Researcher: The target is a DUF3775 domain-containing protein from Alphaproteobacteria: MVLGEVLERLGDEAYAAETLVALEDLNLMVQVEAAGRPFGEDIGEYAAGASRRFAQIASDEDWLALMTALERADDAGTACLKHMLEWSLRHDAKSADEGCGGECTCERS

The starting nanobody, numbered sequentially, is: QLQLVESGGGLVQAGGSMRLSCAASRNFLLFETGWHRQAPGKQRELVAKIDFLGTEYADSVKGRFTISRDNTKNTVYLQMNSLKVEDTAVYYCAATTFPNGQTYWGQGTQVTVSS

Modeller: All structures and binding outcomes here are predicted rather than measured.

Researcher: Binder Asp51 touches target Val2 and Leu3, hydrogen-bonding to the latter's backbone, while Phe52 meets target Leu3, Met67 and Leu70. How does changing both to Met affect binding?

Modeller: Negatively, the prediction suggests. No reliable pose emerges. Losing the hydrogen bond may matter, but neither substitution is isolated.

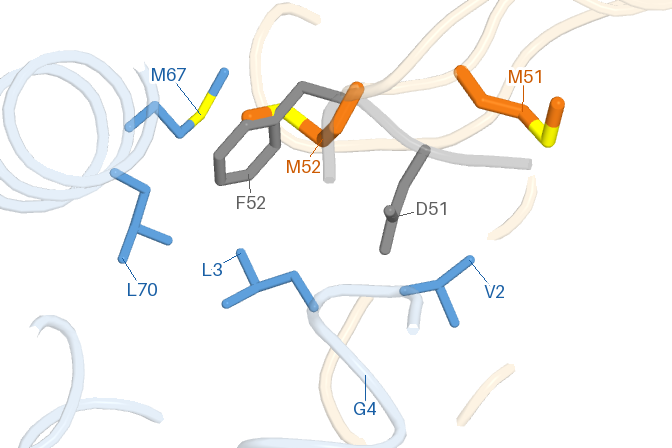
Asp51 and Phe52 to Met near target Val2, Leu3 and Met67, with old side chains gray, new ones orange and target residues blue. Here and below, any dashes link polar atoms that lie close in one sampled model; some don't hold up in repeat predictions, and the text doesn't count them.

Researcher: Binder Lys49 touches target Val2, and Phe98 target Leu3 and Trp63. Does Lys49 to Tyr with Phe98 to Val outperform the running best?

Modeller: No, it is predicted to underperform, without a convincing placement. Valine may be too short, or tyrosine too bulky.

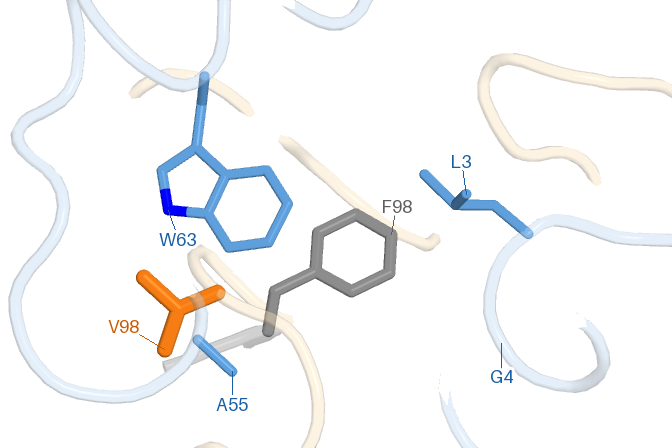
Phe98 to Val near target Leu3 and Trp63.

Researcher: What does Phe52 to Val do for recognition, removing the ring against target Leu3, Met67 and Leu70?

Modeller: Predicted recognition improves, so it stays. Val52 retains only target Met67, but binder Leu53, Phe98 and Pro99 gain target Leu70, Met67 and Trp63 respectively. A smaller residue perhaps lets its neighbours settle closer.

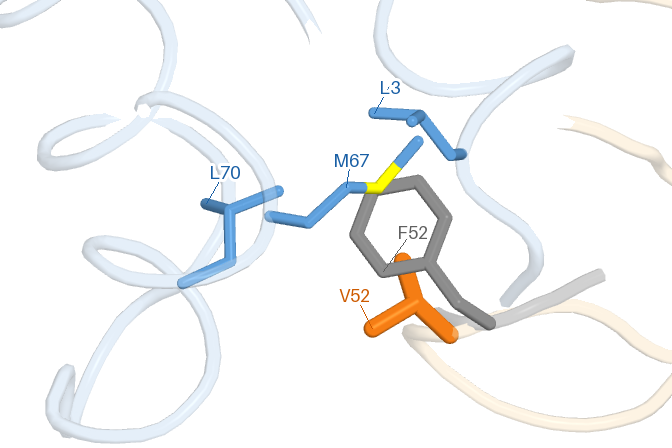
Phe52 to Val near target Leu3, Met67 and Leu70.

Researcher: Binder Gly101 has no steady contact. Does Gly101 to Phe make the binder stickier?

Modeller: No, less sticky in the model. Phe101 reaches target Ala55, and binder Leu29 gains target Leu64, so the contacts don't explain the decline.

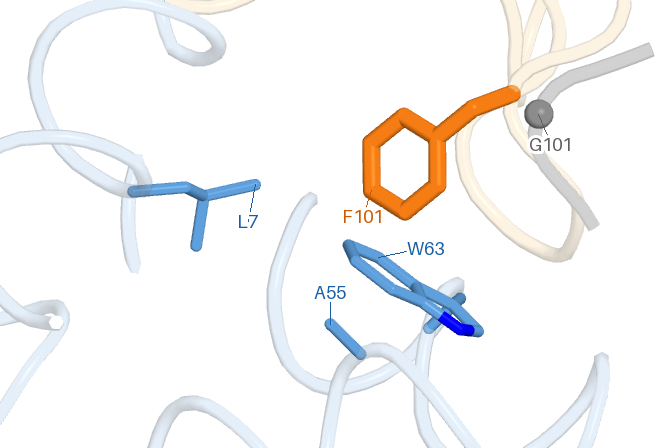
Gly101 to Phe near target Leu7, Ala55 and Trp63.

Researcher: Binder Leu53 rests against target Val2, Leu3, Leu70 and Ala76, while Gly54 and Thr55 graze target Met1 and Val2. What is the impact of Leu53 to Tyr, Gly54 to Lys and Thr55 to Val?

Modeller: Strongly negative, by prediction, with no dependable pose. Adding bulk while losing glycine's flexibility could distort CDR2.

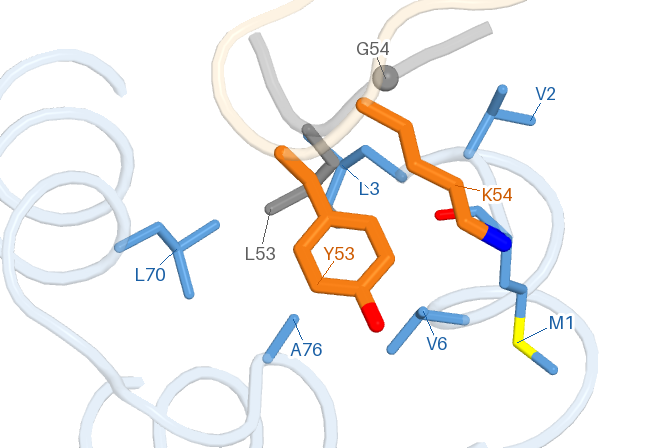
Leu53 to Tyr and Gly54 to Lys near target Met1, Val2 and Leu3.

Researcher: Does Leu53 to Phe, in that same patch, outperform the running best alongside Phe98 to Arg? Phe98 touches target Leu3, Trp63 and Met67.

Modeller: No, it is expected to underperform badly, and its placement is uncertain. Burying a charge among hydrophobic residues is plausibly costly, though Phe53 may contribute.

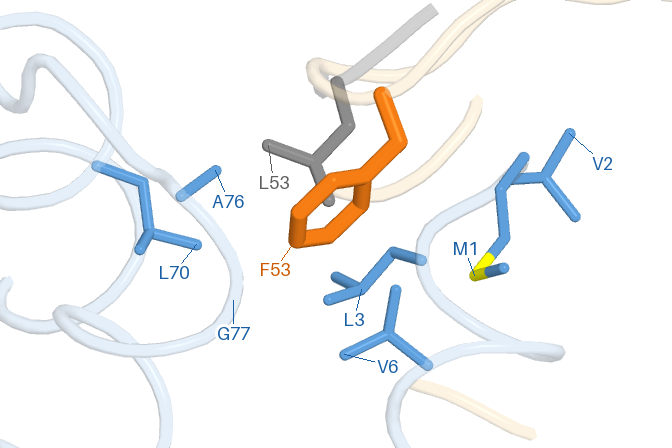
Leu53 to Phe near target Leu3, Leu70 and Ala76.

Researcher: Binder Leu30, in CDR1, lies against target Asp60, Trp63 and Met67. How does Leu30 to Phe affect recognition?

Modeller: Predicted recognition suffers greatly, and no clear pose forms. The ring may be hard to accommodate in this particular sequence.

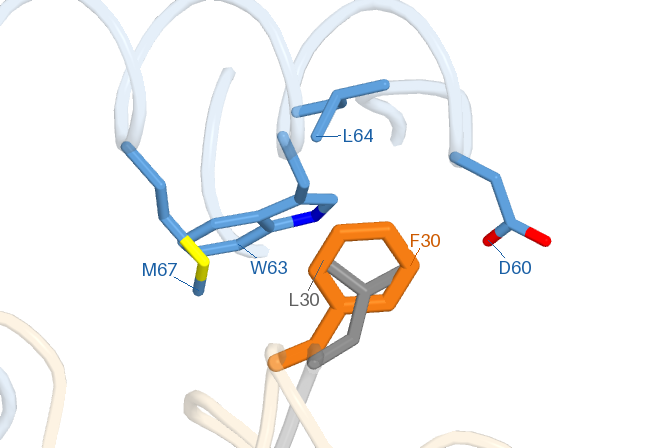
Leu30 to Phe near target Asp60, Trp63 and Met67.

Researcher: Binder Pro99 touches target Trp63. Is the binder stickier with Pro99 to Arg and Leu30 to Phe together?

Modeller: Yes, it is predicted to be stickier, and both carry forward. Phe30 keeps leucine's partners, while Arg99 forms a salt bridge with target Asp60 and a hydrogen bond to target Ala58's backbone. Binder Asp51 gains a bond to target Gly4's backbone, though Leu53 loses target Leu70. Only Arg99 differs from the previous trial, so its polar anchoring probably drives the rescue.

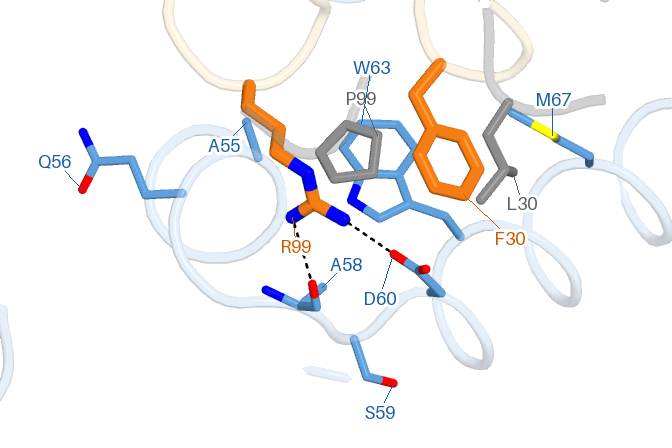
Leu30 to Phe and Pro99 to Arg near target Ala58, Asp60 and Trp63.

Researcher: How would you describe the impact of Phe30 to Tyr, where the ring meets target Asp60, Trp63 and Met67?

Modeller: Very negative, according to the model, which finds no trustworthy pose. The added hydroxyl may crowd the site or be buried without a partner.

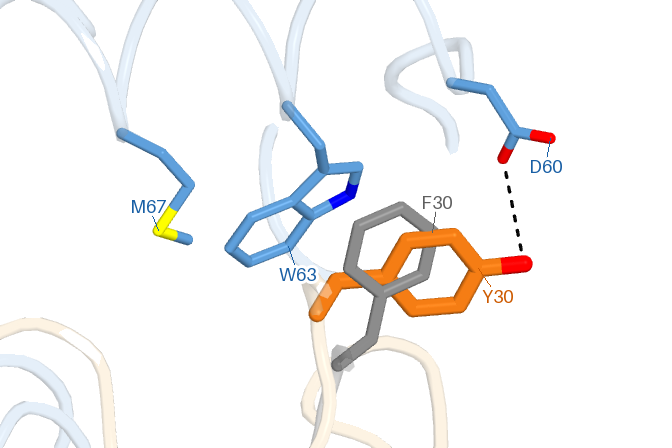
Phe30 to Tyr near target Asp60, Trp63 and Met67.

Researcher: Binder Arg99 holds target Ala58 and Asp60. Does Arg99 to Ser outperform the running best?

Modeller: No, it underperforms in the prediction. Serine only brushes target Ala55, Gln56 and Trp63; losing the salt bridge and hydrogen bond is the likely cost.

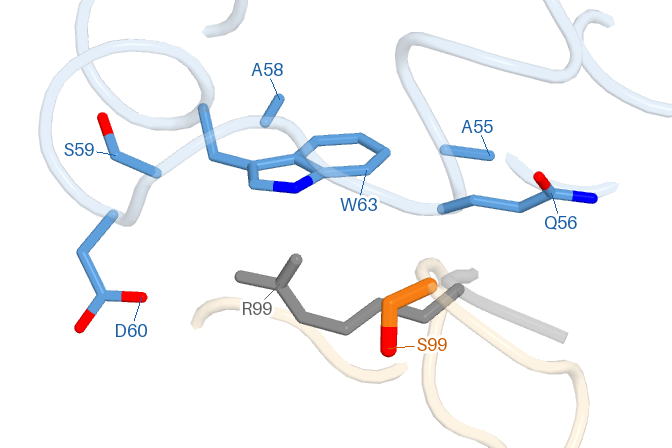
Arg99 to Ser near target Ala58, Asp60 and Trp63.

Researcher: Binder Lys49 touches target Val2, Ile50 grazes it, and Leu53 covers target Met1, Val2, Leu3 and Ala76. How do Lys49 to Ile, Ile50 to Asp and Leu53 to Gly affect recognition?

Modeller: Modelled recognition suffers severely. Ile49 keeps target Val2, but Asp50 makes no lasting contact and Gly53 scarcely reaches the target. Lost leucine packing or a destabilising charge at position 50 could be responsible.

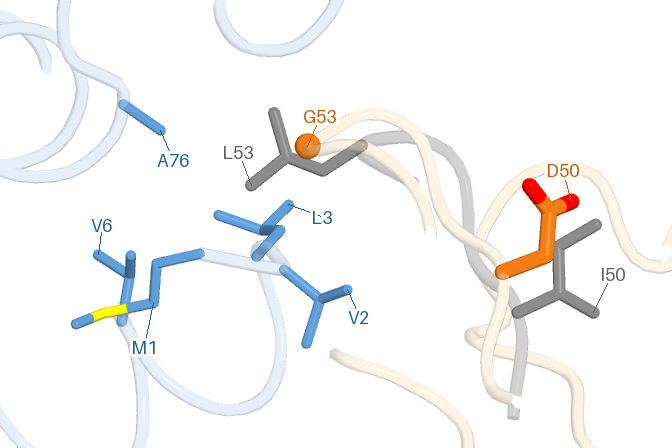
Leu53 to Gly and Ile50 to Asp near target Val2, Leu3 and Ala76.

Researcher: Binder Thr97, in CDR3, has no stable target contact. Does Thr97 to Ala make the binder stickier?

Modeller: Yes, stickier by prediction, and it joins the running best. Ala97 has no steady contact either, but Arg99 now leans on target Ala55 and Trp63, suggesting an indirect effect on loop shape.

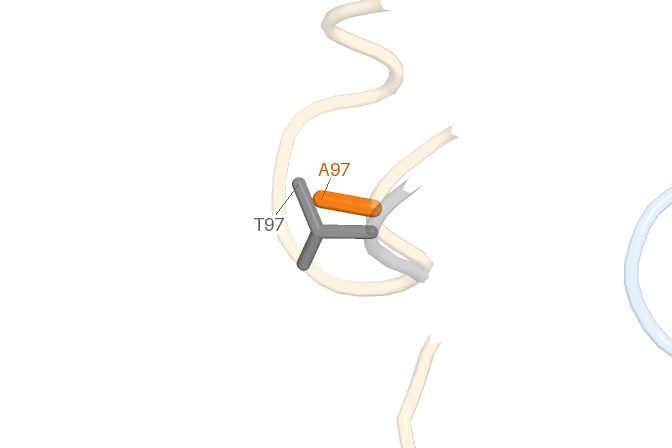
Thr97 to Ala, with no target residue close enough to draw.

Researcher: What is the impact of Arg99 to Met, given arginine's contacts with target Ala55, Ala58, Asp60 and Trp63?

Modeller: The predicted impact is sharply negative. Methionine merely skims target Ala55 and Gln56. Length without charge or hydrogen-bond donors seems insufficient.

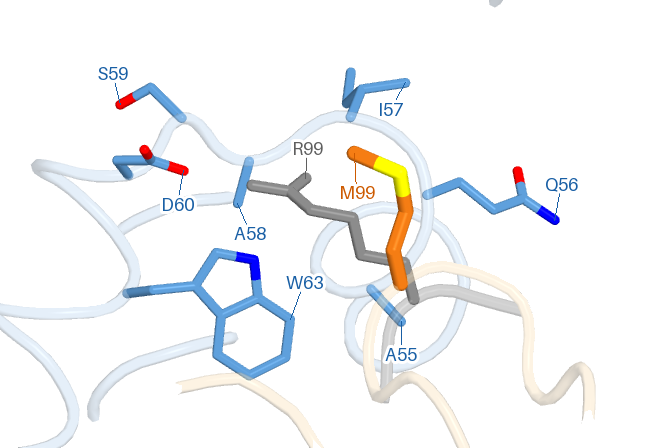
Arg99 to Met near target Ala55, Ala58 and Asp60.

Researcher: Binder Phe28 and Gly101 lack steady contacts, while Thr55 shares a backbone hydrogen bond with target Met1. Do Phe28 to Ile, Thr55 to Ala and Gly101 to Phe together outperform the running best?

Modeller: Yes, they are predicted to, and all three stay. Ile28 has no steady contact and Ala55 loses that bond, but Phe101 meets target Leu7 and Glu8. Binder Glu56 and Arg99 gain bonds to the backbones of target Met1 and Ala55 respectively. Phe101 alone hurts in the earlier design, so context probably matters, and no single substitution earns the credit.

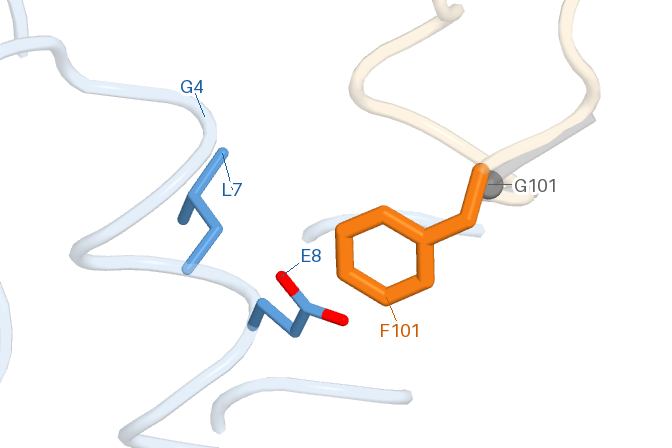
Gly101 to Phe near target Gly4, Leu7 and Glu8.

Researcher: Binder Arg99 now bonds to target Ala55, Ala58 and Asp60. What happens to recognition with Arg99 to Val?

Modeller: It suffers heavily in the model. Valine touches target Ala55 and Gln56, which apparently cannot make up for those polar bonds.

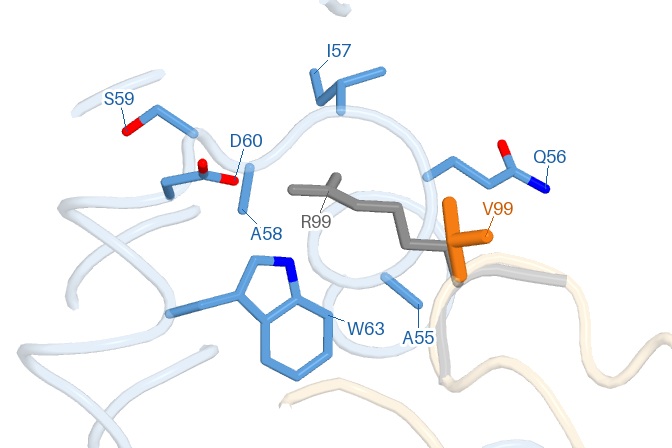
Arg99 to Val near target Ala55, Gln56 and Asp60.

Researcher: Binder Glu56 bonds to target Met1's backbone but sits near target Glu5, another negative charge. Does Glu56 to Met make the binder stickier?

Modeller: No, about equally sticky as computed, so Glu56 stays. Methionine lies against target Met1, Val2 and Glu5. Added packing and relieved repulsion may just offset the lost bond.

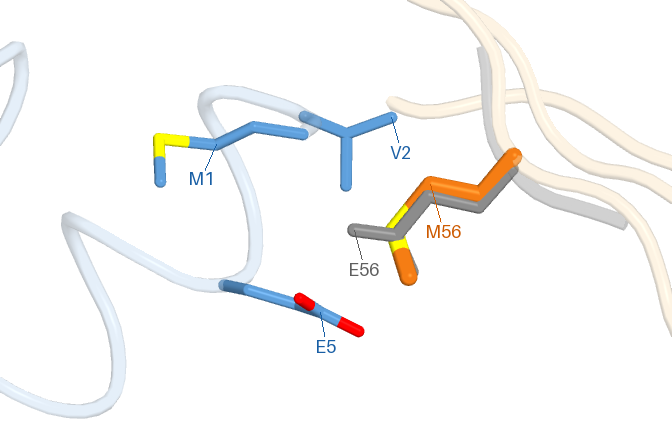
Glu56 to Met near target Met1, Val2 and Glu5.

Researcher: Binder Leu29 touches target Met67, and Asp51 bonds to the backbone of target Leu3 and Gly4. What impact do Leu29 to Phe and Asp51 to Ala have?

Modeller: A strongly negative one is predicted, with no credible pose. Alanine's side chain cannot accept those bonds and Phe29 might crowd the interface; either could matter.

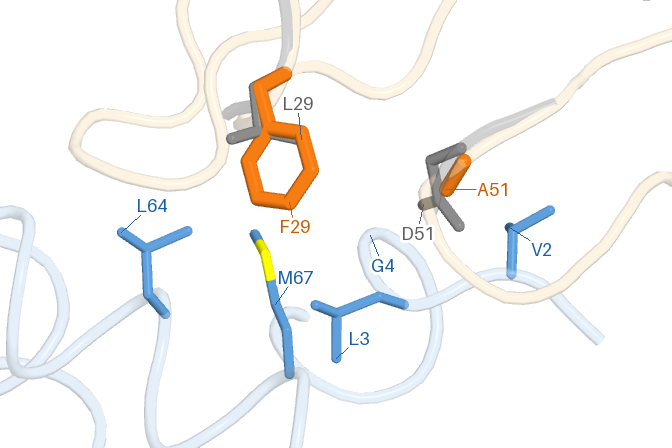
Asp51 to Ala and Leu29 to Phe, overlaid on the earlier design's pose, near target Leu3, Gly4 and Met67.

Researcher: Binder Leu53 touches target Met1, Val2, Leu3 and Ala76. Does Leu53 to Tyr alone outperform the running best?

Modeller: No, it is expected to underperform. Tyrosine trades target Val2 for Leu70, and binder Val52 loses target Leu3. The larger ring may displace CDR2.

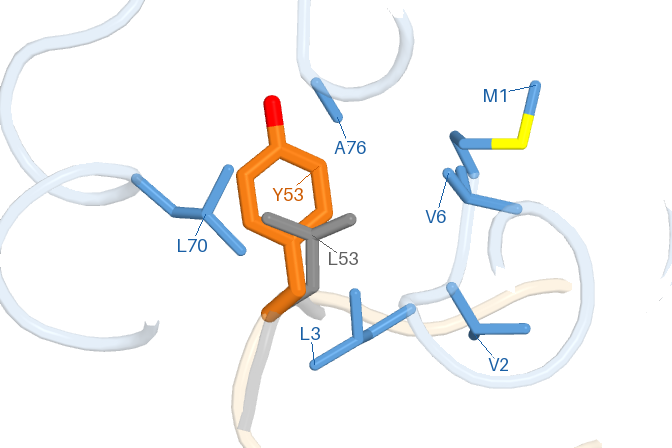
Leu53 to Tyr near target Val2, Leu3, Leu70 and Ala76.

Researcher: Which design is best overall?

Modeller: The one carrying Ile28, Phe30, Val52, Ala55, Ala97, Arg99 and Phe101, with a confidently modelled interface and far better predicted binding than the start: QLQLVESGGGLVQAGGSMRLSCAASRNILFFETGWHRQAPGKQRELVAKIDVLGAEYADSVKGRFTISRDNTKNTVYLQMNSLKVEDTAVYYCAATAFRNFQTYWGQGTQVTVSS

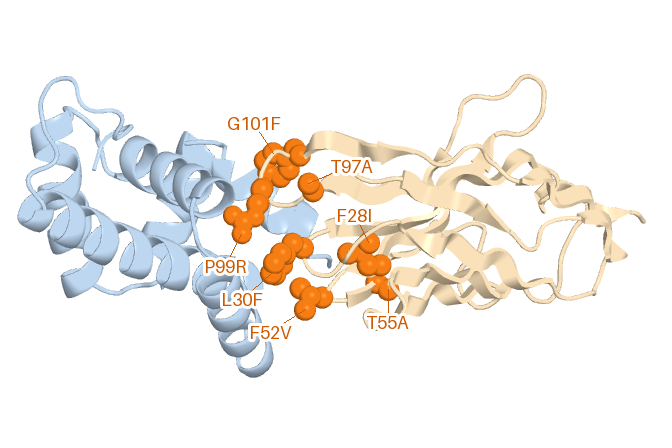
The final complex, with the target pale blue, the binder pale orange and substituted side chains as orange spheres.

Researcher: What does this target want from a binder?

Modeller: The predictions favor hydrophobic cover for target Leu3, Trp63 and Met67, supplied by binder Leu29, Phe30, Val52, Leu53 and Phe98. Size matters, with compact valine preferred to phenylalanine at 52 and leucine to tyrosine at 53.

They also favor two polar anchors. Binder Arg99, which bridges to target Asp60 and bonds to nearby backbone, is the best supported, since Ser, Met and Val all fall short. Binder Asp51 holds the backbone of target Leu3 and Gly4, although no trial changes it alone.

Phenylalanine at binder positions 30 and 101 succeeds only alongside other substitutions, and small Ala97 seems to help indirectly. The predictions argue against tyrosine at 30 or 53, against giving up Arg99 and, more tentatively, against replacing Asp51 or Phe98.